The target was a bacterial glutathione S-transferase, from an enzyme family known for attaching glutathione to reactive compounds. The site combined loops, helices and a little strand, presenting aromatic and aliphatic side chains alongside charged ones.

Target sequence: MIQVTAFKWVPDFAQGSVRDIRVRWALEEAGLGYDDRLIGFEDQSTPAYRSLQPFGQVPAYSDGKVQMFESGAIVLWIAQNSSELMPDDLAGHALVMTWLFAAMNSVEPLVAELAGIDFFNADKAWAKERRPEVEAALRGRLSDLQDALGDRRWFANDRFSAADILMAHVLRDLRHTDIVASFPALAAYVTRAEARPAFKRALADQLRPFGEYEAIQRAAV

The starting minibinder, 65 residues long: MLTEEEQKRLEELADELFEKKGMGDQSRYQKRVFYKQFADIPLDKPDEEVAEEIEEKFLRIMAGL

Modelled complex:
């Protein structure tokens, strides 16, 4: 059975945004079953968990053939045998890889820096000074991204692919802001991705343990 | 094992962090998840130094998300 590590609970701002959803979503699109392997914050620093994910993060993945981490690598691993996520031709495959790495290397670093400022360092003088510069750089990148999307529905081959799982999830990390709304084609793109039944199932799967944990804690009071 | 006084001190310092991070409105049980993570911080030092370790642990936990 495929196993995907995820947190049993995270704070409200992160619910629906943790990176295990990228892998859950890929599995749902591919029609593959899987089990959660739920961890607590106390597991992040243990040698046992670090043997699965050396940085104490989620997700980690296993399927009986491999044990691996890095959500982009895991999504590509799933996609290599899924026509839903990867086209059959070599050139189409190259474009999926191109856009997947664009999401992780050209877009996500700016998004993650802004989110780190907003959720973890908003109280710091350096973060207040830095935020306008990061937002300006991010808006410039999103303008280029919107131009590159053009009138296509999906980034690679105008067909939903593994690349869109990463790109849509990266853009979802801006949902505490109004930034994506400034780019109508990107806003529509995210809405289109979120409307997919597989995304809705993946989101529900990530949120379910959070609700169960909170219900147990509330009843114990 | 923390004494009742030590637990109160730890929770008060953690609550100051949550206010600074805009998480002051989190429920008591949600904050308790974090208090458990801070319980191994040595308390034989000034509040400022304990608070620094609380923030460091908080940021390390968040880096795993």

Nothing was measured at the bench: all structures and binding outcomes here were computed.

## Round 1: Arg60 and Gly64

The edits p.Arg60His and p.Gly64Trp fell near the end of the binder's third helix. Arg60 only grazed target Gln44, while Gly64 made a backbone-to-backbone hydrogen bond with target Val58.

The pair was predicted to impair binding and was dropped. His60 made no lasting contact. Trp64 lay against target Gln44, Ser45, Arg50 and Gln57 and bonded to the Phe55 backbone, but the Val58 bond disappeared, as did one from binder Ile61 to target Gln44. The indole may have displaced the end of the helix.

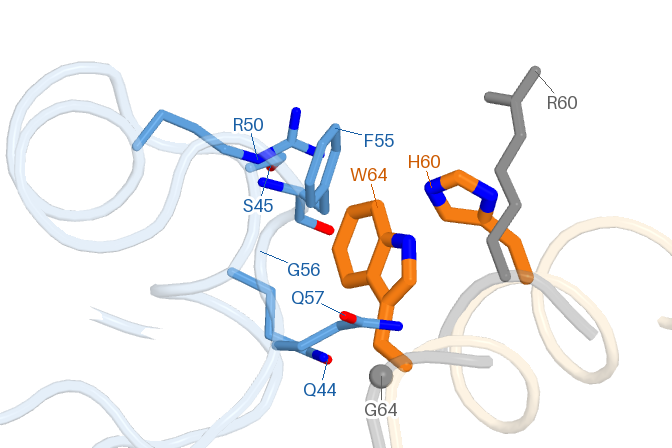
The edits p.Gly64Trp and p.Arg60His near target Gln44, Arg50 and Gln57, with old side chains gray, new ones orange and target residues blue. Only one of the repeated predictions is pictured each time, with dashes for its possible hydrogen bonds; some don't hold up in repeat predictions, and the text doesn't count them.

## Round 2: Met62 and Gly64

Next, p.Met62Lys and p.Gly64Leu replaced a methionine nestled against target Pro11, Phe13 and Phe120, and the glycine bonded to target Val58.

Predicted affinity decreased sharply, so the start remained the working design. The variant could not be placed reliably, leaving no contacts to interpret. A charge in a hydrophobic patch and crowding at binder position 64 were both plausible causes.

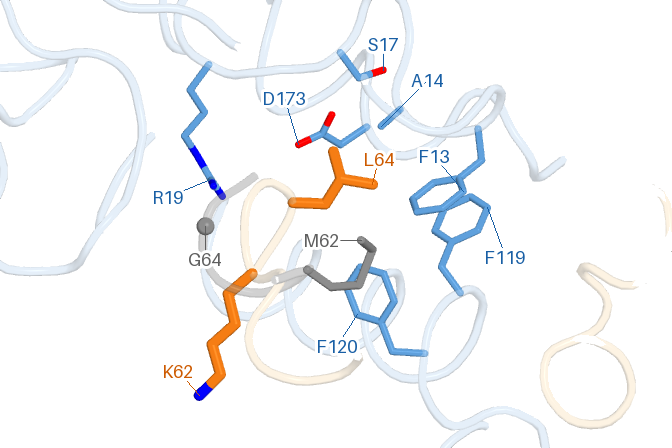
The edits p.Gly64Leu and p.Met62Lys, laid onto the earlier design's pose, near target Phe13, Arg19 and Phe120.

## Round 3: Lys20 and Glu55

With p.Lys20Asn and p.Glu55Ser, two charged binder residues became neutral. Lys20 had rested on target Asp123, and Glu55 had formed a salt bridge with target Lys124 while lying close to that same aspartate.

Predicted affinity was essentially unchanged, and neither edit was kept. Asn20 scarcely reached target Asp123, and Ser55 had no stable partner. Losing an attraction and a repulsion together may have evened out.

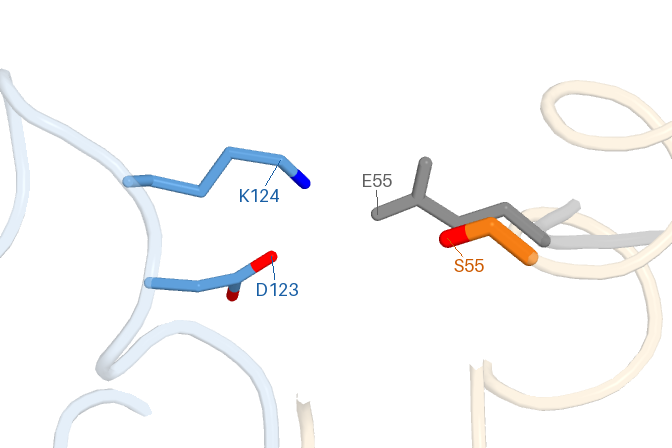
The edit p.Glu55Ser beside target Asp123 and Lys124.

## Round 4: Lys21, Val33 and Phe34

This round combined p.Lys21Ala, p.Val33Lys and p.Phe34Ile. In the first helix, Lys21 bonded to the target's Phe120 backbone and paired with its Asp123. In the second, Val33 touched target Trp9, Phe41 and Tyr213, and Phe34 covered target Trp9, Pro11 and Phe41.

The set was predicted to diminish binding and was discarded. Ala21 lost the polar links, Ile34 reached only target Trp9, and Lys33 lay along target Trp9, Tyr213 and Gln217, hydrogen bonding to the tyrosine. The missing links, or a charge among aromatic rings, could have been responsible.

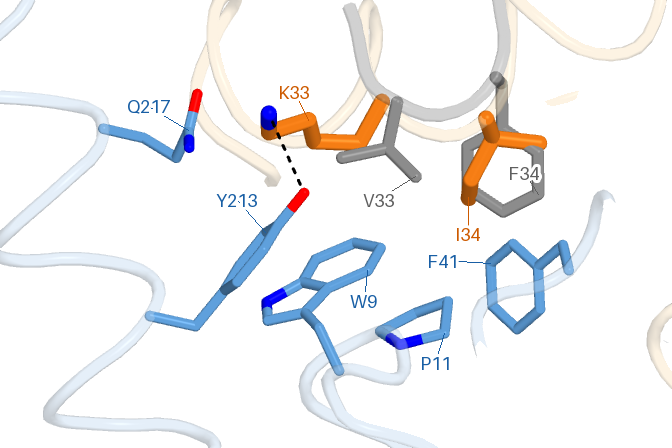
The edits p.Val33Lys and p.Phe34Ile among target Trp9, Phe41 and Tyr213.

## Round 5: Phe34 and Leu65

Both p.Phe34Val and p.Leu65Val shortened hydrophobic side chains: the ring over target Trp9, Pro11 and Phe41, and the terminal leucine against target Phe7 and Val10.

Predicted binding held about level, and the working design stayed as it was. Val65 kept the leucine's partners, whereas Val34 retained only target Trp9. New contacts elsewhere, including binder Met23 with target Phe13 and binder Phe58 with target Phe120, may have compensated. An aromatic ring at binder position 34 appeared dispensable.

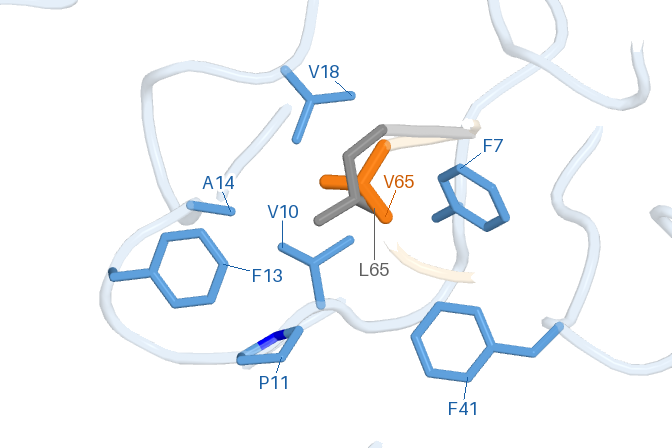
The edit p.Leu65Val near target Phe7, Val10 and Val18.

## Round 6: Gln37, Ala63 and Gly64

Here the edits were p.Gln37Tyr, p.Ala63Gln and p.Gly64Phe. Gln37 had leaned on target Phe41 and Glu42, bonding to the latter's backbone. The backbones of Ala63 and Gly64 had bonded to target Gln57 and Val58, respectively.

Predicted affinity decreased, and nothing was retained. Tyr37 hydrogen bonded to target Phe41 and Glu42, and Phe64 met target Gln44, but the binder's backbone bonds to target Gln44, Gln57 and Val58 all vanished. Extra bulk again seemed to unseat the helix end.

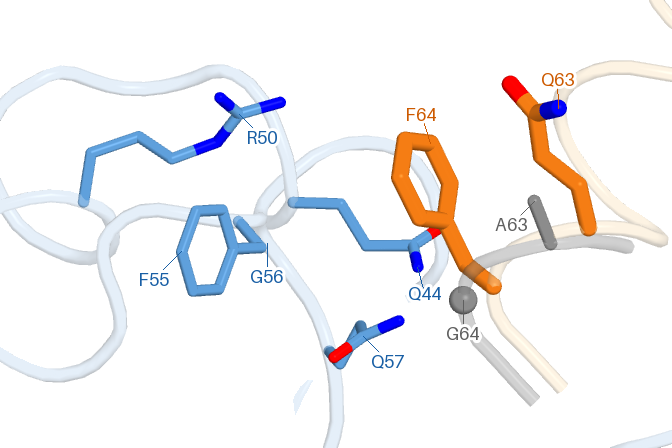
The edits p.Gly64Phe and p.Ala63Gln near target Gln44 and Gln57.

## Round 7: Tyr29, Phe34 and Ile61

The edits p.Tyr29Glu, p.Phe34Asn and p.Ile61Trp came together. Tyr29 had spanned target Glu214, Gln217 and Arg218, Phe34 had covered target Trp9, Pro11 and Phe41, and Ile61 had also touched that Phe41.

They were predicted to impair binding and were set aside. Glu29 contacted only target Arg218, forming a salt bridge, and Asn34 only target Trp9. Trp61 spread across target Phe7, Trp9, Pro11 and Phe41. Thinner packing along the second helix may have outweighed that gain, though the tryptophan itself could have fitted poorly.

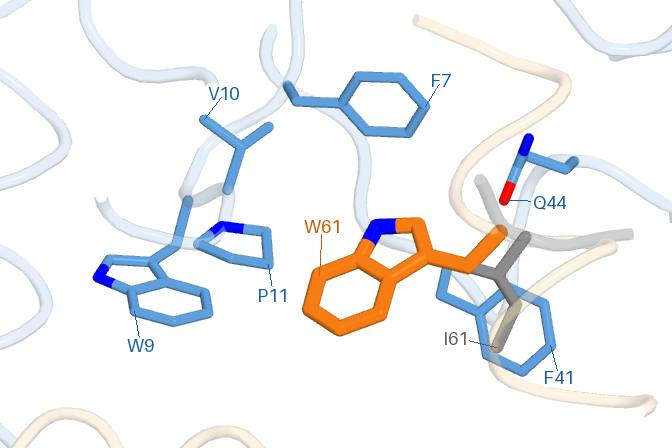
The edit p.Ile61Trp beside target Phe7, Trp9, Pro11 and Phe41.

## Round 8: Phe58 and Leu65

In p.Phe58Leu and p.Leu65Glu, the binder exchanged a ring that just brushed target Phe120 and the leucine resting on target Phe7 and Val10.

This was predicted to diminish binding severely, and both edits were dropped. No dependable binding arrangement emerged. Burying a carboxylate among nonpolar residues would probably be costly, but removing Phe58 may also have mattered.

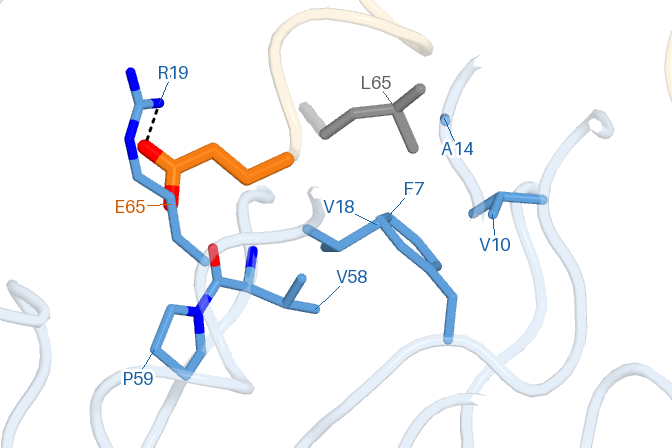
The edit p.Leu65Glu near target Phe7, Val10, Val18 and Arg19.

## Round 9: Glu55 and Leu65

The edit p.Glu55Asp shortened the acid near target Asp123 and Lys124, while p.Leu65Met lengthened the side chain against target Phe7 and Val10.

Together they were predicted to improve binding, giving a new working design. Asp55 kept the salt bridge to target Lys124 without the close approach to Asp123. Met65 additionally reached target Val18 and Phe41, and its backbone bonded to that of target Arg19. Reduced repulsion, a flexible chain filling the pocket, or both could have helped.

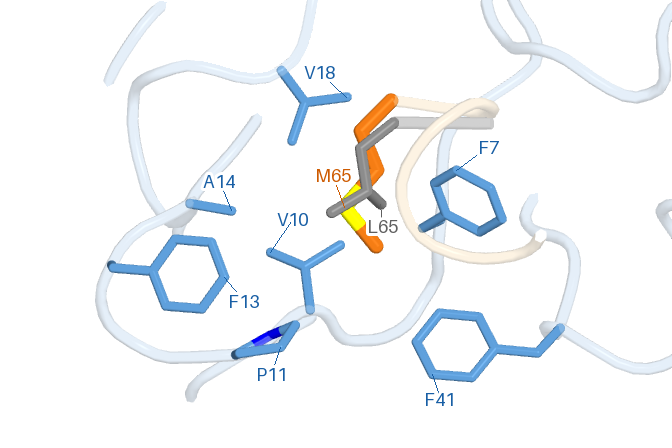
The edit p.Leu65Met among target Phe7, Val10, Val18 and Phe41.

## Round 10: Gln30, Val33 and Phe34

The second helix received p.Gln30Lys, p.Val33Ile and p.Phe34Leu. In the working design, Gln30 touched target Trp9 and bonded to Glu214, Val33 met target Phe41 and Tyr213, and Phe34 still covered target Trp9, Pro11 and Phe41.

Predicted affinity increased, and all three were carried forward. Lys30 formed salt bridges with target Asp12 and Glu214 while lying along Trp9. Ile33 contacted target Trp9, Tyr213 and Gln217, and Leu34 also touched that tryptophan. The combination probably complemented the target's acids while keeping nonpolar cover on the indole.

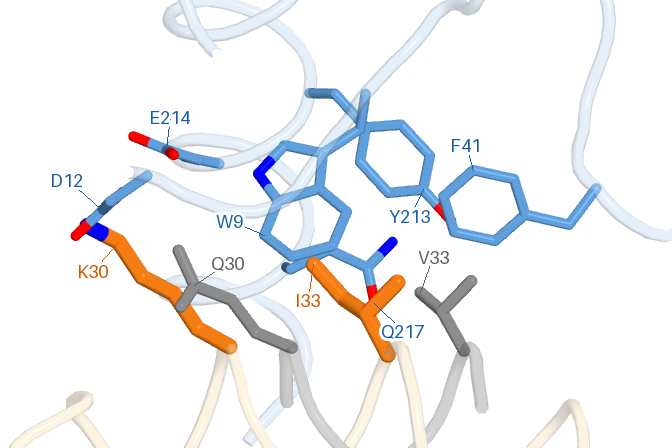
The edits p.Gln30Lys and p.Val33Ile near target Trp9, Asp12, Tyr213 and Glu214.

## Round 11: Phe58, Met62 and Ala63

The third helix took p.Phe58Val, p.Met62Leu and p.Ala63Phe. Phe58 by now rested on target Phe120, Met62 touched target Pro11, Phe13 and Phe120, and the Ala63 backbone bonded to target Gln57.

A large decrease in predicted affinity followed, leaving the working design in place. Val58 lost steady contact, Leu62 no longer reached target Pro11, and binder Ile61 lost its bond to target Gln44. Phe63 kept its backbone bond and met target Phe120, apparently too little to replace the lost packing.

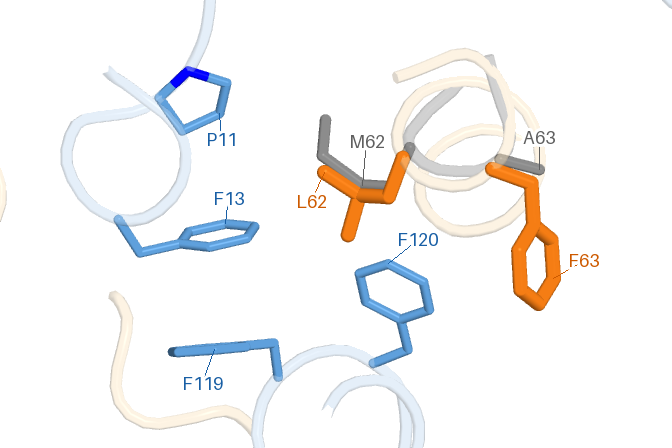
The edits p.Met62Leu and p.Ala63Phe beside target Pro11, Phe13 and Phe120.

## Round 12: Gln26 and Leu59

The edit p.Gln26Met altered a loop residue that skimmed target Pro11, and p.Leu59Ile reshaped a side chain lying on target Phe120.

The pair was predicted to boost binding and entered the working design. Met26 had no persistent target contact, and Ile59 kept the same partner. Binder Leu34 gained target Phe41, perhaps through a subtle repositioning, but the contacts did not clearly explain the result.

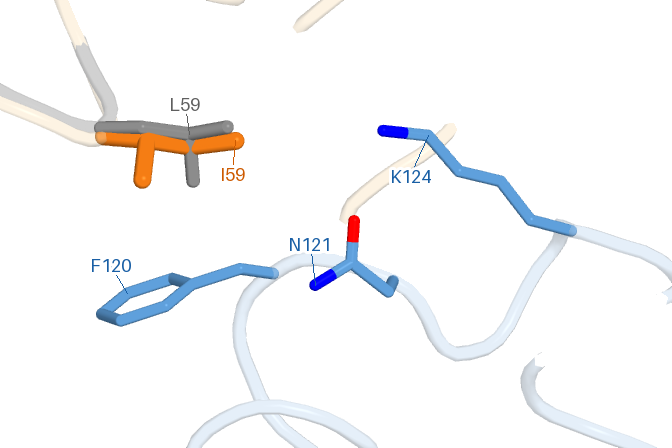
The edit p.Leu59Ile near target Phe120, Asn121 and Lys124.

## Round 13: Gln37 and Asp55

Next came p.Gln37Met and p.Asp55Ser. Gln37 had touched target Phe41 and bonded to the Glu42 backbone, and Asp55 had paired with target Lys124.

These edits were predicted to impair binding and were not kept. Met37 preserved the packing without the hydrogen bond, and Ser55 hardly reached the lysine. Either polar loss could have counted. Unlike in round 3, serine had no evident repulsion to relieve in exchange for the salt bridge.

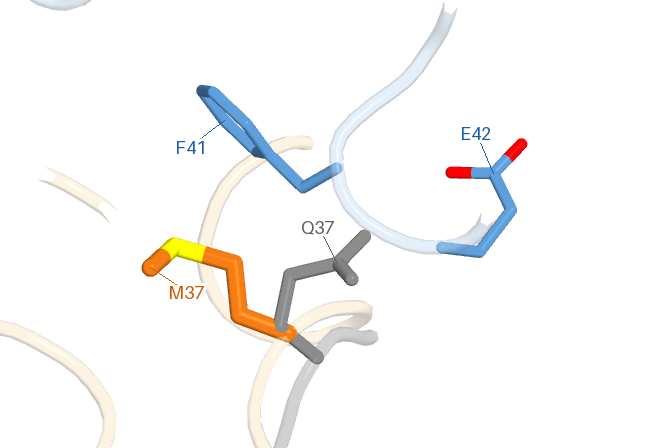
The edit p.Gln37Met beside target Phe41 and Glu42.

## Round 14: Lys30, Ile59 and Met62

This variant carried p.Lys30Glu, p.Ile59Lys and p.Met62Phe. Lys30 had bridged target Asp12 and Glu214, Ile59 had touched target Phe120, and Met62 had sat against target Pro11, Phe13 and Phe120.

Predicted affinity decreased, so the working design stood. Glu30 bonded to the target's Asp12 backbone but faced its Glu214, while Lys59 bonded to the target's Asn121 but approached its Lys124. Phe62 kept the methionine's partners. Lost salt bridges and neighbouring like charges offered the likeliest explanation.

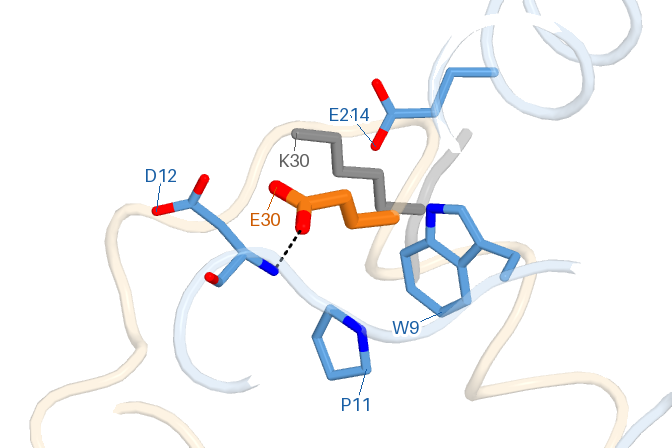
The edit p.Lys30Glu near target Trp9, Asp12 and Glu214.

## Round 15: Lys30 and Met65

With p.Lys30Arg and p.Met65Phe, larger side chains replaced the lysine between target Asp12 and Glu214 and the methionine among target Phe7, Val10, Val18 and Phe41.

The change was predicted to diminish binding greatly and was discarded. Yet Arg30 kept the salt bridges, and Phe65 kept the methionine's contacts while adding target Pro11 and Ala14. The contacts alone did not account for this; a rigid ring may have overfilled the pocket, or arginine may have fitted less comfortably.

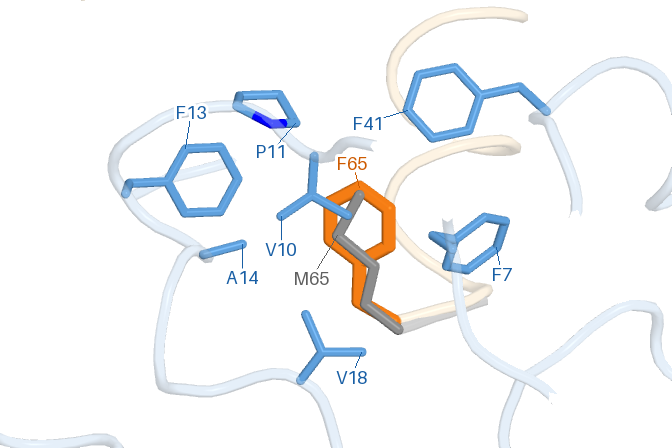
The edit p.Met65Phe among target Phe7, Val10, Ala14 and Val18.

## Round 16: Lys30, Phe58 and Ala63

The edits p.Lys30Asn, p.Phe58Thr and p.Ala63Ser replaced the lysine bridging target Asp12 and Glu214, the ring on target Phe120, and the alanine bonded to target Gln57.

Predicted affinity decreased steeply, and none was adopted. Asn30 made hydrogen bonds in place of salt bridges, Thr58 had no consistent contact, and Ser63 kept the backbone bond. Losing the charge, the ring or both was the probable cause.

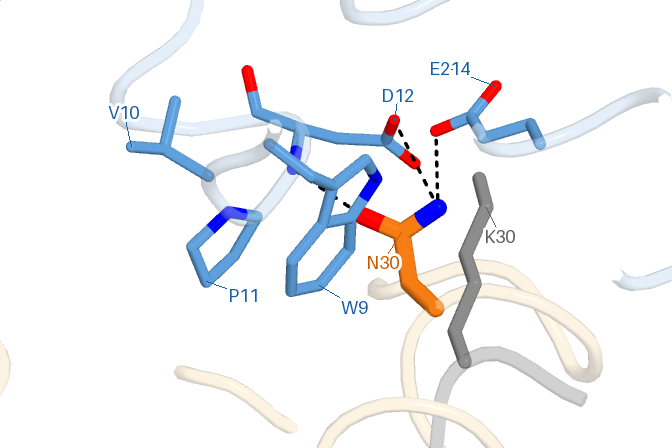
The edit p.Lys30Asn beside target Trp9, Asp12 and Glu214.

## The resulting design

The best design came from round 12 and carried p.Gln26Met, p.Gln30Lys, p.Val33Ile, p.Phe34Leu, p.Glu55Asp, p.Leu59Ile and p.Leu65Met. Its predicted affinity was far above that of the start, and its interface was modelled with confidence.

Final sequence: MLTEEEQKRLEELADELFEKKGMGDMSRYKKRILYKQFADIPLDKPDEEVAEEIDEKFIRIMAGM

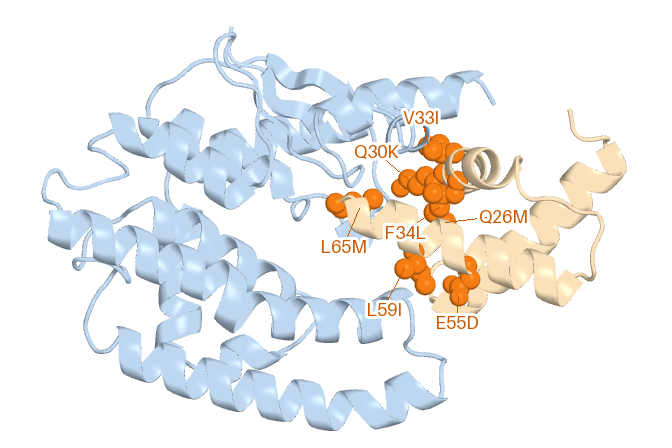
The whole final complex, with the target pale blue, the binder pale orange and side chains differing from the start as orange spheres.

## What the target wanted

Because edits always came in groups, preferences at single positions remained inferences. On the binder's second helix, the predictions favored Lys30 between target Asp12 and Glu214, with aliphatic residues at 33 and 34 against target Trp9. Binder Tyr29 and Gln37 flanked these with packing and hydrogen bonds.

On the third helix, they favored hydrophobic Phe58, Ile59 and Met62 around target Phe120, Ile61 against target Phe41, and a short acid at 55 facing target Lys124. At the binder's tip, small Ala63 and Gly64 suited the backbone bonds to target Gln57 and Val58, and flexible, nonpolar Met65 suited the pocket lined by target Phe7, Val10, Val18 and Phe41.

The predictions disfavored designs with bulk at binder positions 63 or 64, a charge at 62 or 65, a ring at 65, or an acid at 30. Every variant that replaced binder Phe58 was predicted to bind far more weakly, making that ring worth keeping despite its modest contact with the target.